Designing a minibinder against a bacterial DUF302 domain-containing protein

Target, DUF302 domain-containing protein: MSQFVFSVPAKGDFDSTVAQVTEALKVEGFGVLTTIDVAATLKAKLGIEGQPYVILGACNPHYAHQALMAEPDIGALLPCNVVVREDDNGKVSVVFMDPAAVLGMVDRPQITTLGIEVRDKLQRVADAVRG
Starting binder: DDEAEENLREIYKLLKENAKNKDEFAFLLAMLIRILFGFEDGDLEEFEKFAEFLIRVLKKMGVDPEVIEQIKKRLETLRELLEEMAS

Predicted complex (target, then binder):
């Protein structure tokens, strides 16, 4: 369902978009803890050729701590993934995993409220990097 | 390992073919990448966590149950290979 993700078109090319997303996340209190080069991984491991595609693992330590205190096993659903990808026409998109939807799969009211707060911050990131 | 690679590639194709759009595919692909890392690292716990999460998400997305079953069978083959490698 589109409820799991939301996306915006980027302003520029792939590399500049990754930099812009990283900075916008920092403004909202998120550090990028992991970067996965999906295109390189798929090519190296599965022989699948493709356009530039990266997953940024974004974490706000304050929100991560609150989630882990409320549900210790939630670590499997953290951090919040942000994808930057390029299509066959060279157009770049930024895709956000919706934490309200993902954390909402854990049926706990405090976690649901937390997911909404994080979603609002990611919406501001999306607005900042939107082309 | 050719057998593991084949199963992972087939899961990739099934996810791509059955996602409603590229954004939904991005979510599914992120989970597949975690499954791949769990497999490569020999980490059965990590593998199983993300395999189960992927199946749960596919059901919530309304993916055809027969497609989900095909993906489950591929994941089970990968799990068996992972256990053989660990023994």
């Amino acid at each position: 369902m589109s409820q799991f993700v939301f996306s915006v078109p980027a302003k520029g090319d792939f590399d500049s978009t990754v930099a812009q997303v990283t900075e916008a996340l920092k403004v909202e209190g998120f550090g990028v803890l992991t970067t996965i080069d999906v295109a390189a991984t798929l090519k190296a491991k599965l022989g699948i050729e493709g356009q530039p595609y990266v997953i940024l693992g974004a974490c706000n330590p304050h929100y991560a701590h609150q989630a882990l205190m409320a549900e210790p096993d939630i670590g499997a659903l953290l951090p919040c993934n942000v994808v930057v990808r390029e299509d066959d026409n060279g157009k770049v998109s930024v895709v956000f995993m919706d934490p309200a939807a993902v954390l909402g799969m854990v049926d706990r009211p405090q976690i649901t409220t937390l997911g909404i707060e994080v979603r609002d911050k990611l919406q501001r990131v999306a607005d900042a990097v939107r082309g | 390992d050719d057998e593991a690679e084949e199963n992972l590639r087939e899961i990739y194709k099934l996810l791509k073919e059955n996602a409603k759009n590229k954004d939904e595919f991005a979510f599914l692909l992120a989970m597949l990448i975690r499954i791949l890392f769990g497999f490569e690292d020999g980490d059965l716990e990590e593998f199983e966590k993300f395999a189960e999460f992927l199946i749960r998400v596919l059901k919530k997305m309304g993916v055809d149950p027969e497609v989900i079953e095909q993906i489950k069978k591929r994941l089970e083959t990968l799990r068996e290979l992972l256990e053989e490698m660990a023994s």

Every structure and every effect described here is computed, not measured: the effects rest on how a structure prediction model rates each interface, and whether any of these designs really binds is unknown.

1. The first mutant changes two residues on the binder's helix 1, R9→S and Y12→W. Swap in both and the binder is predicted to end up far weaker than the working design, which at this point is the starting design and stays so. Before, R9's side chain hydrogen-bonds to the backbone of target L46, and Y12 sits against target L42 and I48. W12 keeps both of its neighbors, but S9 only grazes L46, and binder L36 loses its contact with L46 too. Serine is probably too short to replace the arginine's contact, though the pair was tested together.

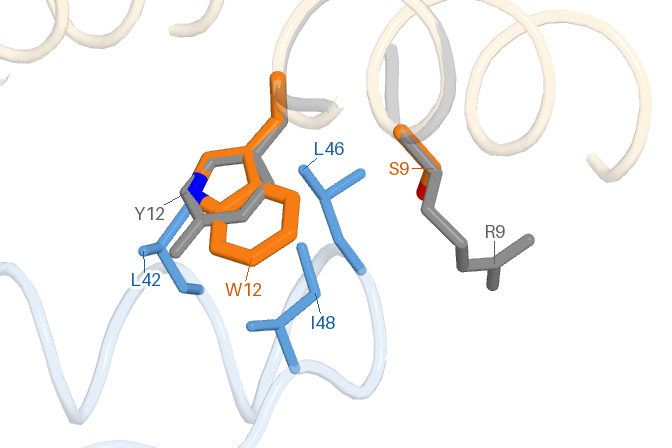
Mutations R9→S and Y12→W beside target L42, L46 and I48, with old side chains in gray, new ones in orange and target residues in blue. Dashes in these pictures mark polar contacts in a single prediction; the text follows the consensus of the predictions, so the two can differ.

2. This mutant carries F37→R on helix 2 and K60→L on helix 3. Its predicted affinity for the target decreases greatly, and the working design is unchanged. F37 normally rests on target I36 and T41; R37 keeps only a slight touch on I36. L60 still covers target F4 and M105, as K60 does, and adds a backbone hydrogen bond to Q3. The likelier weak point is a charged arginine in place of a greasy aromatic ring, but the pairing leaves this unproven.

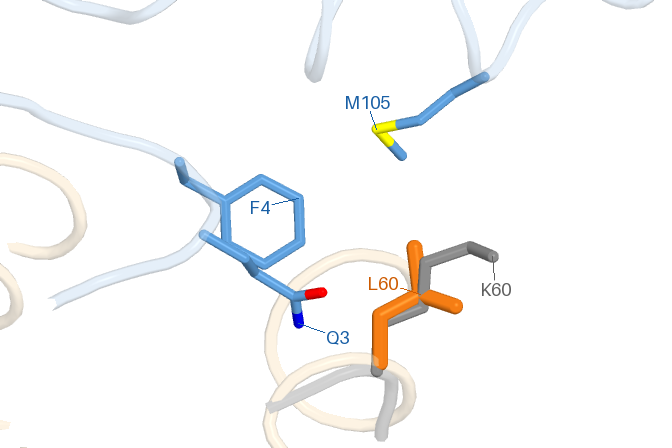
Mutation K60→L beside target Q3, F4 and M105.

3. Here the mutations are I33→F on helix 2 and F50→Y on helix 3. Together they are likely a large setback by the model's estimate, and they are not kept. I33 lies against target I36 and V38; F33 touches those and also T41 and L42. Y50 stays on target A76 and gains a hydrogen bond to its backbone. Elsewhere, binder E5 and L8 both lose L46, and L29 loses V38. A bulkier ring at 33 may disturb its neighbors, which would explain how a mutant with new contacts can still fare badly.

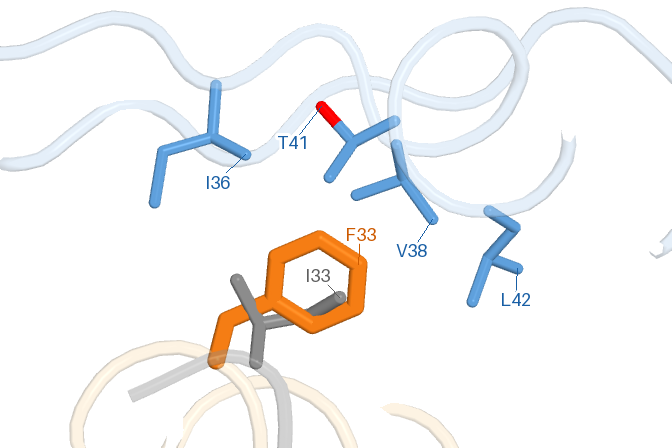
Mutation I33→F beside target I36, V38, T41 and L42.

4. Two neighbors at the start of helix 2 change: D23→R and E24→Q. The computed verdict on this mutant is strongly detrimental, so the working design stands. D23 hydrogen-bonds to target S7, forms a salt bridge with target R85 and touches V95, while E24 makes only light contact with S2 and V5. The model cannot place the mutant's side chains reliably, so no new contacts can be read. Still, swapping a negative charge for a positive one near R85 probably replaces attraction with repulsion.

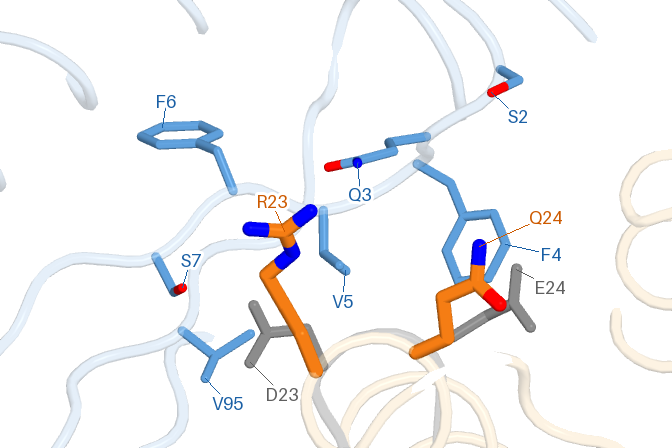
Mutations D23→R and E24→Q beside target S2, Q3, F4, V5, F6, S7 and V95.

5. This mutant combines K22→Q on helix 2 with V57→F on helix 3. The pair is predicted to have a neutral influence on binding to the target, and the working design is kept. K22 makes only light contact with target R85 and D87; Q22 hydrogen-bonds to R85 and lies against it. V57 touches only M105, whereas F57 reaches F4, L77, V102 and M105. Binder F53 shifts from M105 to A76. The larger ring plausibly explains the wider reach, but the contacts do not show why the gains bring no predicted benefit.

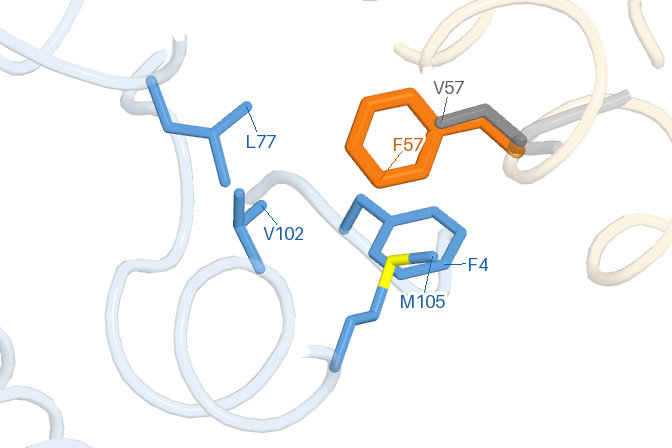
Mutation V57→F beside target F4, L77, V102 and M105.

6. On helix 2, K22→S is paired with L29→T. Swap in both and the binder is expected to be much weaker; neither is carried forward. S22 gains a hydrogen bond to target R85. L29, which touches target V38, L42 and Y53, becomes a threonine that keeps only Y53. Nearby, binder A26 gains a backbone hydrogen bond to Y53 and A30 picks up I55. Threonine is smaller and more polar than leucine, so it probably suits this greasy patch less well.

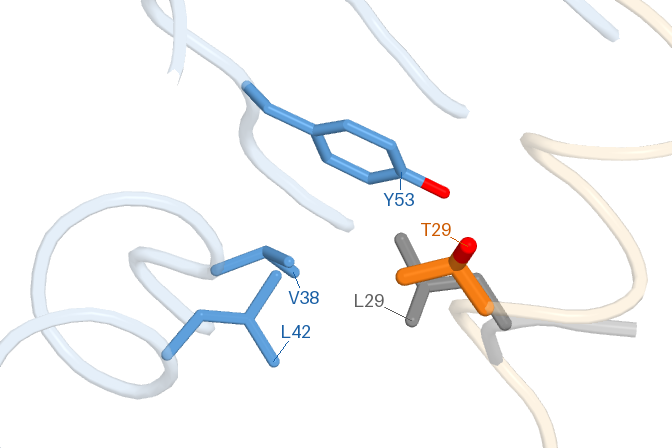
Mutation L29→T beside target V38, L42 and Y53.

7. This mutant brings D23→E and A26→K, one helical turn apart on helix 2. Its affinity for the target is predicted to fall sharply, and the working design remains. D23 holds S7 and R85 and touches V95; A26 makes light contact with Y53, V83, V95 and M97. Neither new side chain is placed with confidence, so the new contacts are unknown. Glutamate keeps the negative charge, but the added lysine brings a positive one close to target R85, a plausible source of trouble that the pairing cannot confirm.

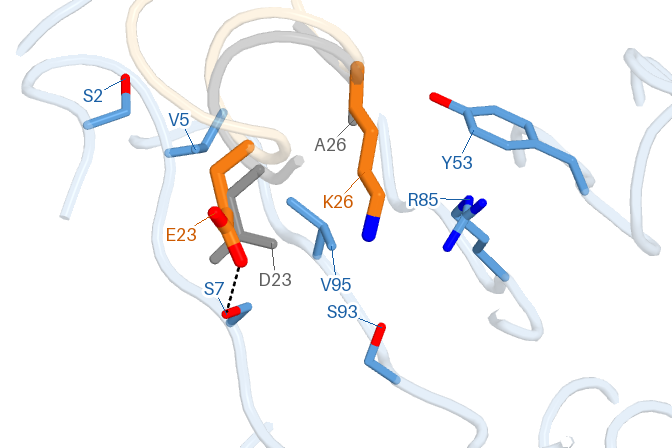
Mutations D23→E and A26→K beside target S2, V5, S7, Y53, R85, S93 and V95.

8. V57→F returns, this time with D1→S in the loop at the binder's start. The mutant is likely an improvement, according to the model, and both mutations enter the working design. Residue 1 has no steady contact with the target before or after. V57 touches only M105; F57 touches M105 and F4, while binder F53 again moves from M105 to A76. The larger aromatic surface at 57 may help, but the same mutation was neutral beside K22→Q, so the benefit cannot be credited to it alone.

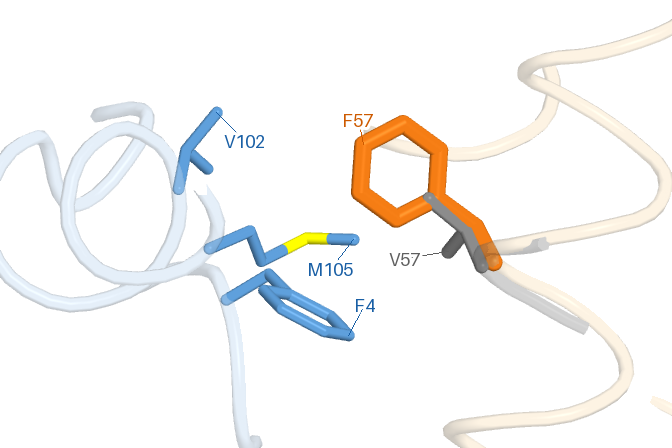
Mutation V57→F beside target F4, V102 and M105.

9. The next mutant has L8→F on helix 1 and L29→V on helix 2. Computed verdict: strongly detrimental, and the working design does not change. F8 stays on target L46, just as L8 does. L29's contacts with V38, L42 and Y53 shrink to a light touch on V38 and Y53. Binder A26 and A30 gain contacts with Y53 and I55, evidently not enough to compensate. Valine is shorter than leucine, which probably leaves this patch underfilled.

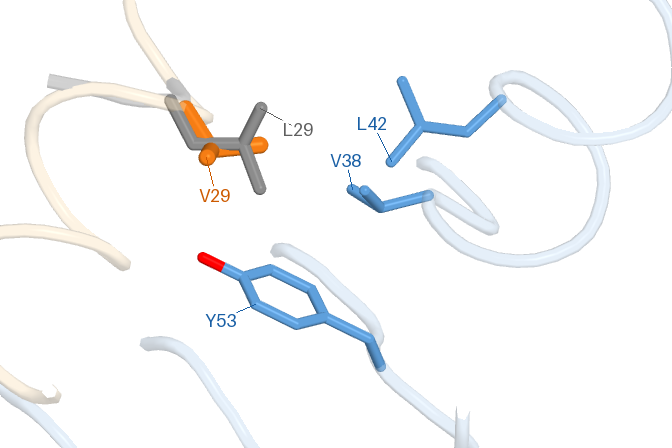
Mutation L29→V beside target V38, L42 and Y53.

10. Here N21→S, in the loop before helix 2, joins K60→Y on helix 3. The pair is predicted to disfavor binding to the target strongly, so it is dropped. N21's light touch on target S2 disappears with serine. Y60 lies against F4 and M105, the same two residues K60 covers. Tyrosine lacks lysine's positive charge, which may matter, but the listed contacts do not account for so large a drop.

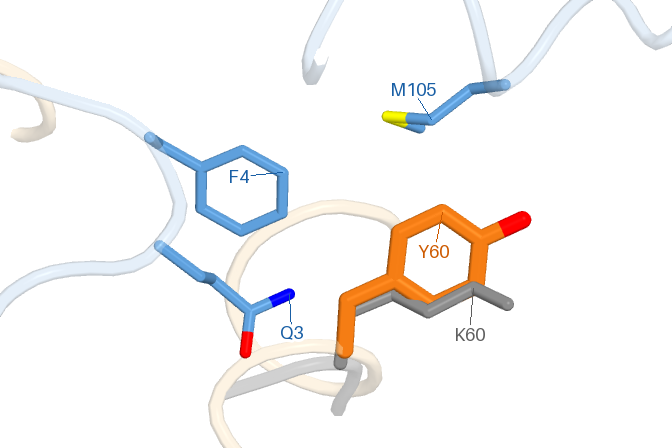
Mutation K60→Y beside target Q3, F4 and M105.

11. Both mutations fall on helix 2: L29→M and E40→Q. Swap them in and the binder is predicted to end up far weaker, leaving the working design as it was. M29 keeps V38 and L42 but loses Y53. E40 forms a salt bridge with target K45; Q40 still rests against K45, but without the charge pairing. Losing that attraction probably costs something, as may the poorer fit at 29, and the two cannot be separated.

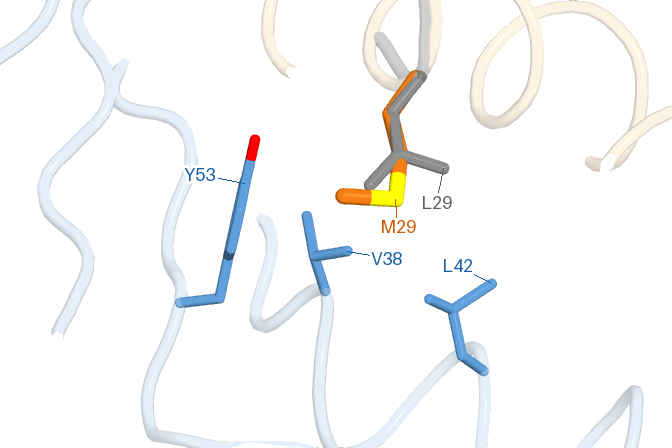
Mutation L29→M beside target V38, L42 and Y53.

12. This mutant trims two aromatic residues on helix 2, F27→V and F37→L. Its modelled affinity for the target drops steeply, and neither mutation is kept. F27 touches target F4, V5, M97 and V102; V27 keeps only V5 and M97. F37 covers I36 and T41, while L37 keeps I36 alone. Binder I33 also loses I36, despite new contacts by R9, E24 and A26 elsewhere. Smaller side chains probably leave part of the greasy surface uncovered.

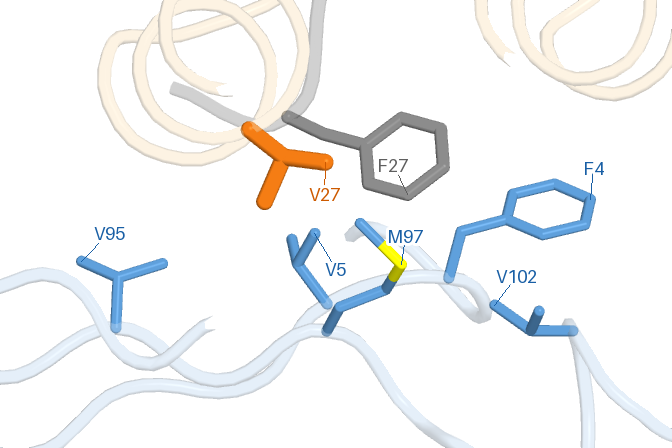
Mutation F27→V beside target F4, V5, V95, M97 and V102.

13. E5→P near the start of helix 1 is combined with E24→D at the start of helix 2. The mutant is likely an improvement, in the model's view, and both mutations join the working design. E5 lies against target L46; P5 only brushes K45 and L46, while binder R9 gains contact with L46. E24 lightly touches S2, Q3 and V5, and D24 hydrogen-bonds to S2. The shorter acid may suit that spot better, but the benefit belongs to the pair.

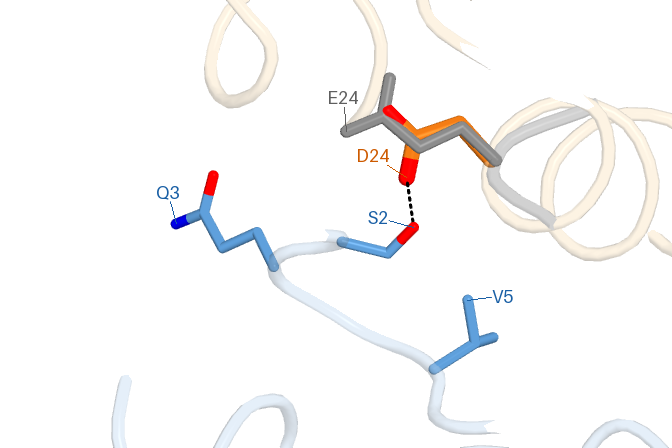
Mutation E24→D beside target S2, Q3 and V5.

14. Two helix 2 residues change, D23→G and A26→D. Computed verdict: inconsequential, with the working design retained. G23 gives up D23's contacts with S7, R85 and V95, keeping a faint touch on S2 and V5. D26 takes over much of that work: it forms a salt bridge with R85, hydrogen-bonds to Y53 and lies against both, plus V95. The K22 backbone hydrogen bond to R85 is lost. The negative charge facing R85 has in effect moved by one turn, which probably explains the even result.

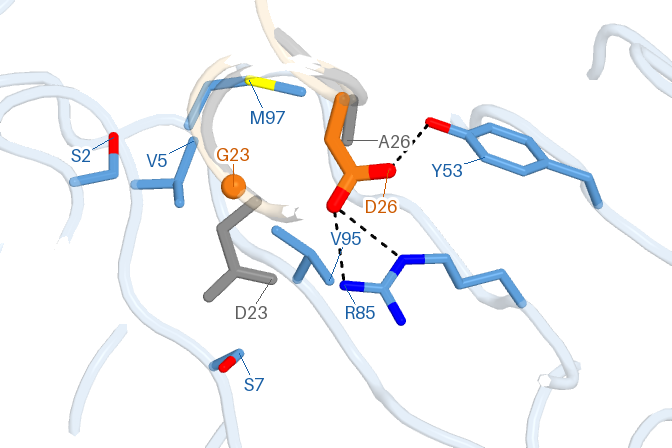
Mutations D23→G and A26→D beside target S2, V5, S7, Y53, R85, V95 and M97.

15. K22→Q on helix 2 is tried with K60→R on helix 3. Together they are predicted to have a neutral influence on binding to the target, and the working design stays. Residue 22 hydrogen-bonds to R85 through its backbone, so the bond survives the change of side chain. R60 lies against F4 and M105 exactly as K60 does. Arginine is also long and positively charged, a likely reason it is tolerated.

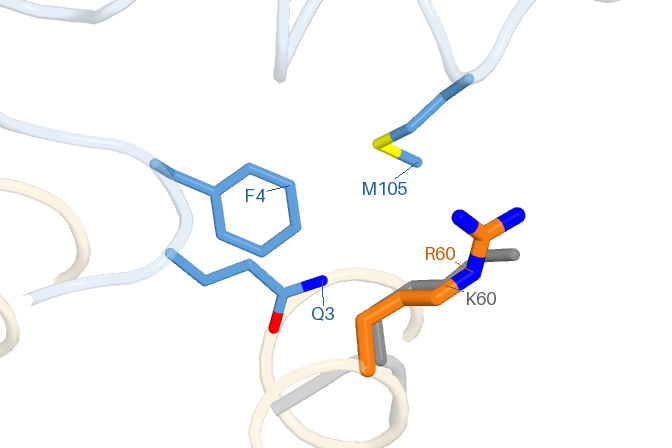
Mutation K60→R beside target Q3, F4 and M105.

16. L29→Y and I33→T sit one turn apart on helix 2. Swap in both and the binder is expected to be far weaker than the working design, which is kept. L29 rests on target V38 and Y53, and I33 on I36 and V38. The model gives no dependable position for either new side chain, so their contacts cannot be described. Bulk and polarity at 29, and polarity at 33, probably sit poorly against this greasy surface.

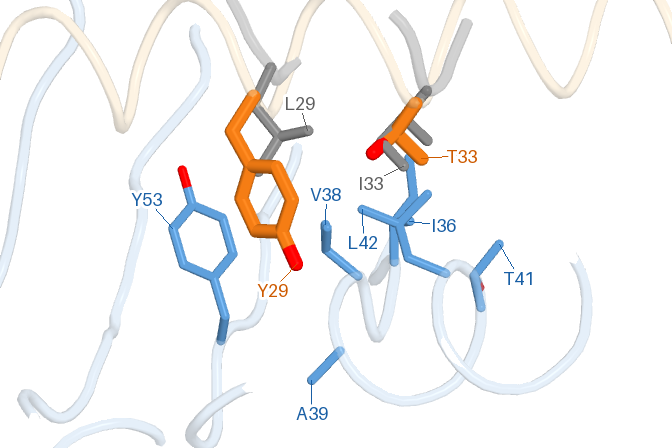
Mutations L29→Y and I33→T beside target I36, V38, A39, T41, L42 and Y53.

17. This mutant has R9→Q on helix 1 and F27→L on helix 2. Its predicted affinity for the target decreases, a plain loss, and the working design holds. Q9 keeps R9's hydrogen bond to the L46 backbone and its contact with that residue. L27 retains F4, V5 and M97 but loses V102. Binder N21 also loses its hydrogen bond to S2, and F37 its contact with T41. Leucine's smaller, non-aromatic side chain probably covers less, though R9→Q may contribute.

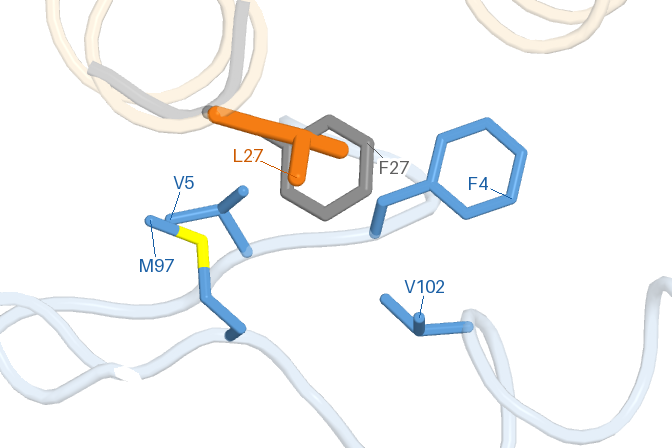
Mutation F27→L beside target F4, V5, M97 and V102.

18. F27→A on helix 2 is paired with F53→L on helix 3. The mutant is likely a setback, by prediction a plain one, and the working design is unchanged. A27 touches only M97, having lost F4, V5 and V102. L53 stays on target L77, as F53 does. Binder F57 gains V102 and D23 gains V5, but N21 loses its hydrogen bond to S2. Alanine is probably too small to fill the space that F27 occupies.

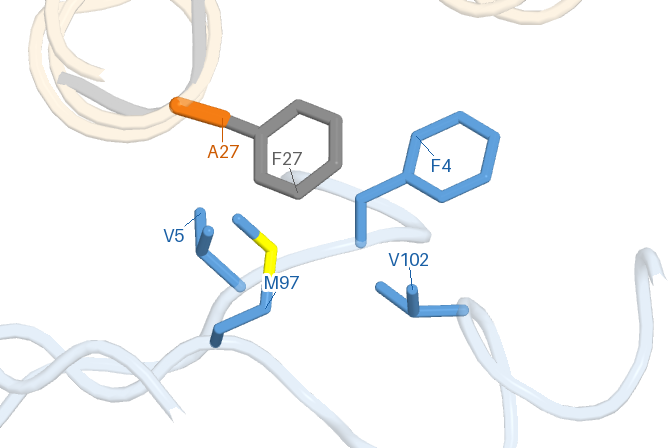
Mutation F27→A beside target F4, V5, M97 and V102.

The best design overall is the working design as it now stands: the starting binder with D1→S, E5→P, E24→D and V57→F. It is predicted to bind better than the start.

Final binder: SDEAPENLREIYKLLKENAKNKDDFAFLLAMLIRILFGFEDGDLEEFEKFAEFLIRFLKKMGVDPEVIEQIKKRLETLRELLEEMAS

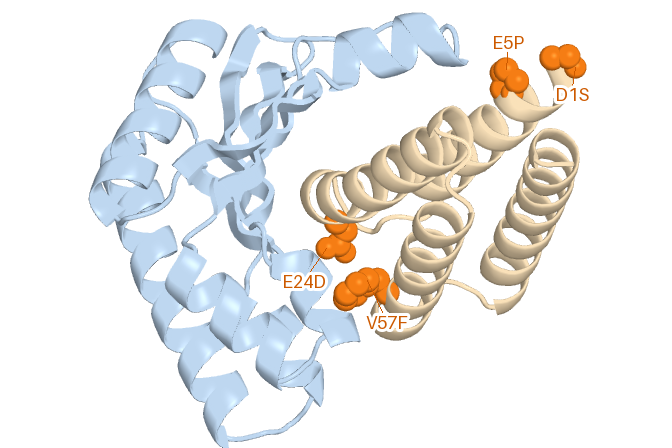
The whole final complex, with the target in pale blue, the binder in pale orange and the side chains that differ from the start as orange spheres.

What the predictions favor for this target is a greasy helix 2 with charge at its edges. Binder position 29 faces target V38 and Y53 and appears to want leucine: threonine, valine, methionine and tyrosine all came out far worse, though always with a partner mutation. Position 27 favors phenylalanine, which spans F4, V5, M97 and V102; valine, leucine and alanine each lost part of that surface and fared worse in their pairs. Isoleucine at 33 and phenylalanine at 37 also look best left alone, since every mutant that altered them did much worse, again never in isolation.

Around target R85, the predictions favor a negative charge. Aspartate at binder 23 supplies it, and aspartate at 26 seems able to stand in when 23 becomes glycine. Positive side chains at 23 or 26 are best avoided, with the caution that both came in pairs. Next door, aspartate at 24 can hydrogen-bond to target S2 and belongs to a favorable pair.

On helix 1, position 9 should probably keep a side chain long enough to reach the L46 backbone: arginine and glutamine do, serine does not. Glutamate at 40 pairs with target K45, and the one mutant that removed its charge fared much worse, alongside a change at 29.

On helix 3, position 60 appears to want a long, positively charged side chain over F4 and M105. Arginine was tolerated, while leucine and tyrosine appeared only in much weaker mutants. Phenylalanine at 57 is promising on the same patch, but its effect was favorable in one pair and neutral in another. Because nearly every lesson here comes from paired mutations, testing these positions one at a time would be the most useful next step.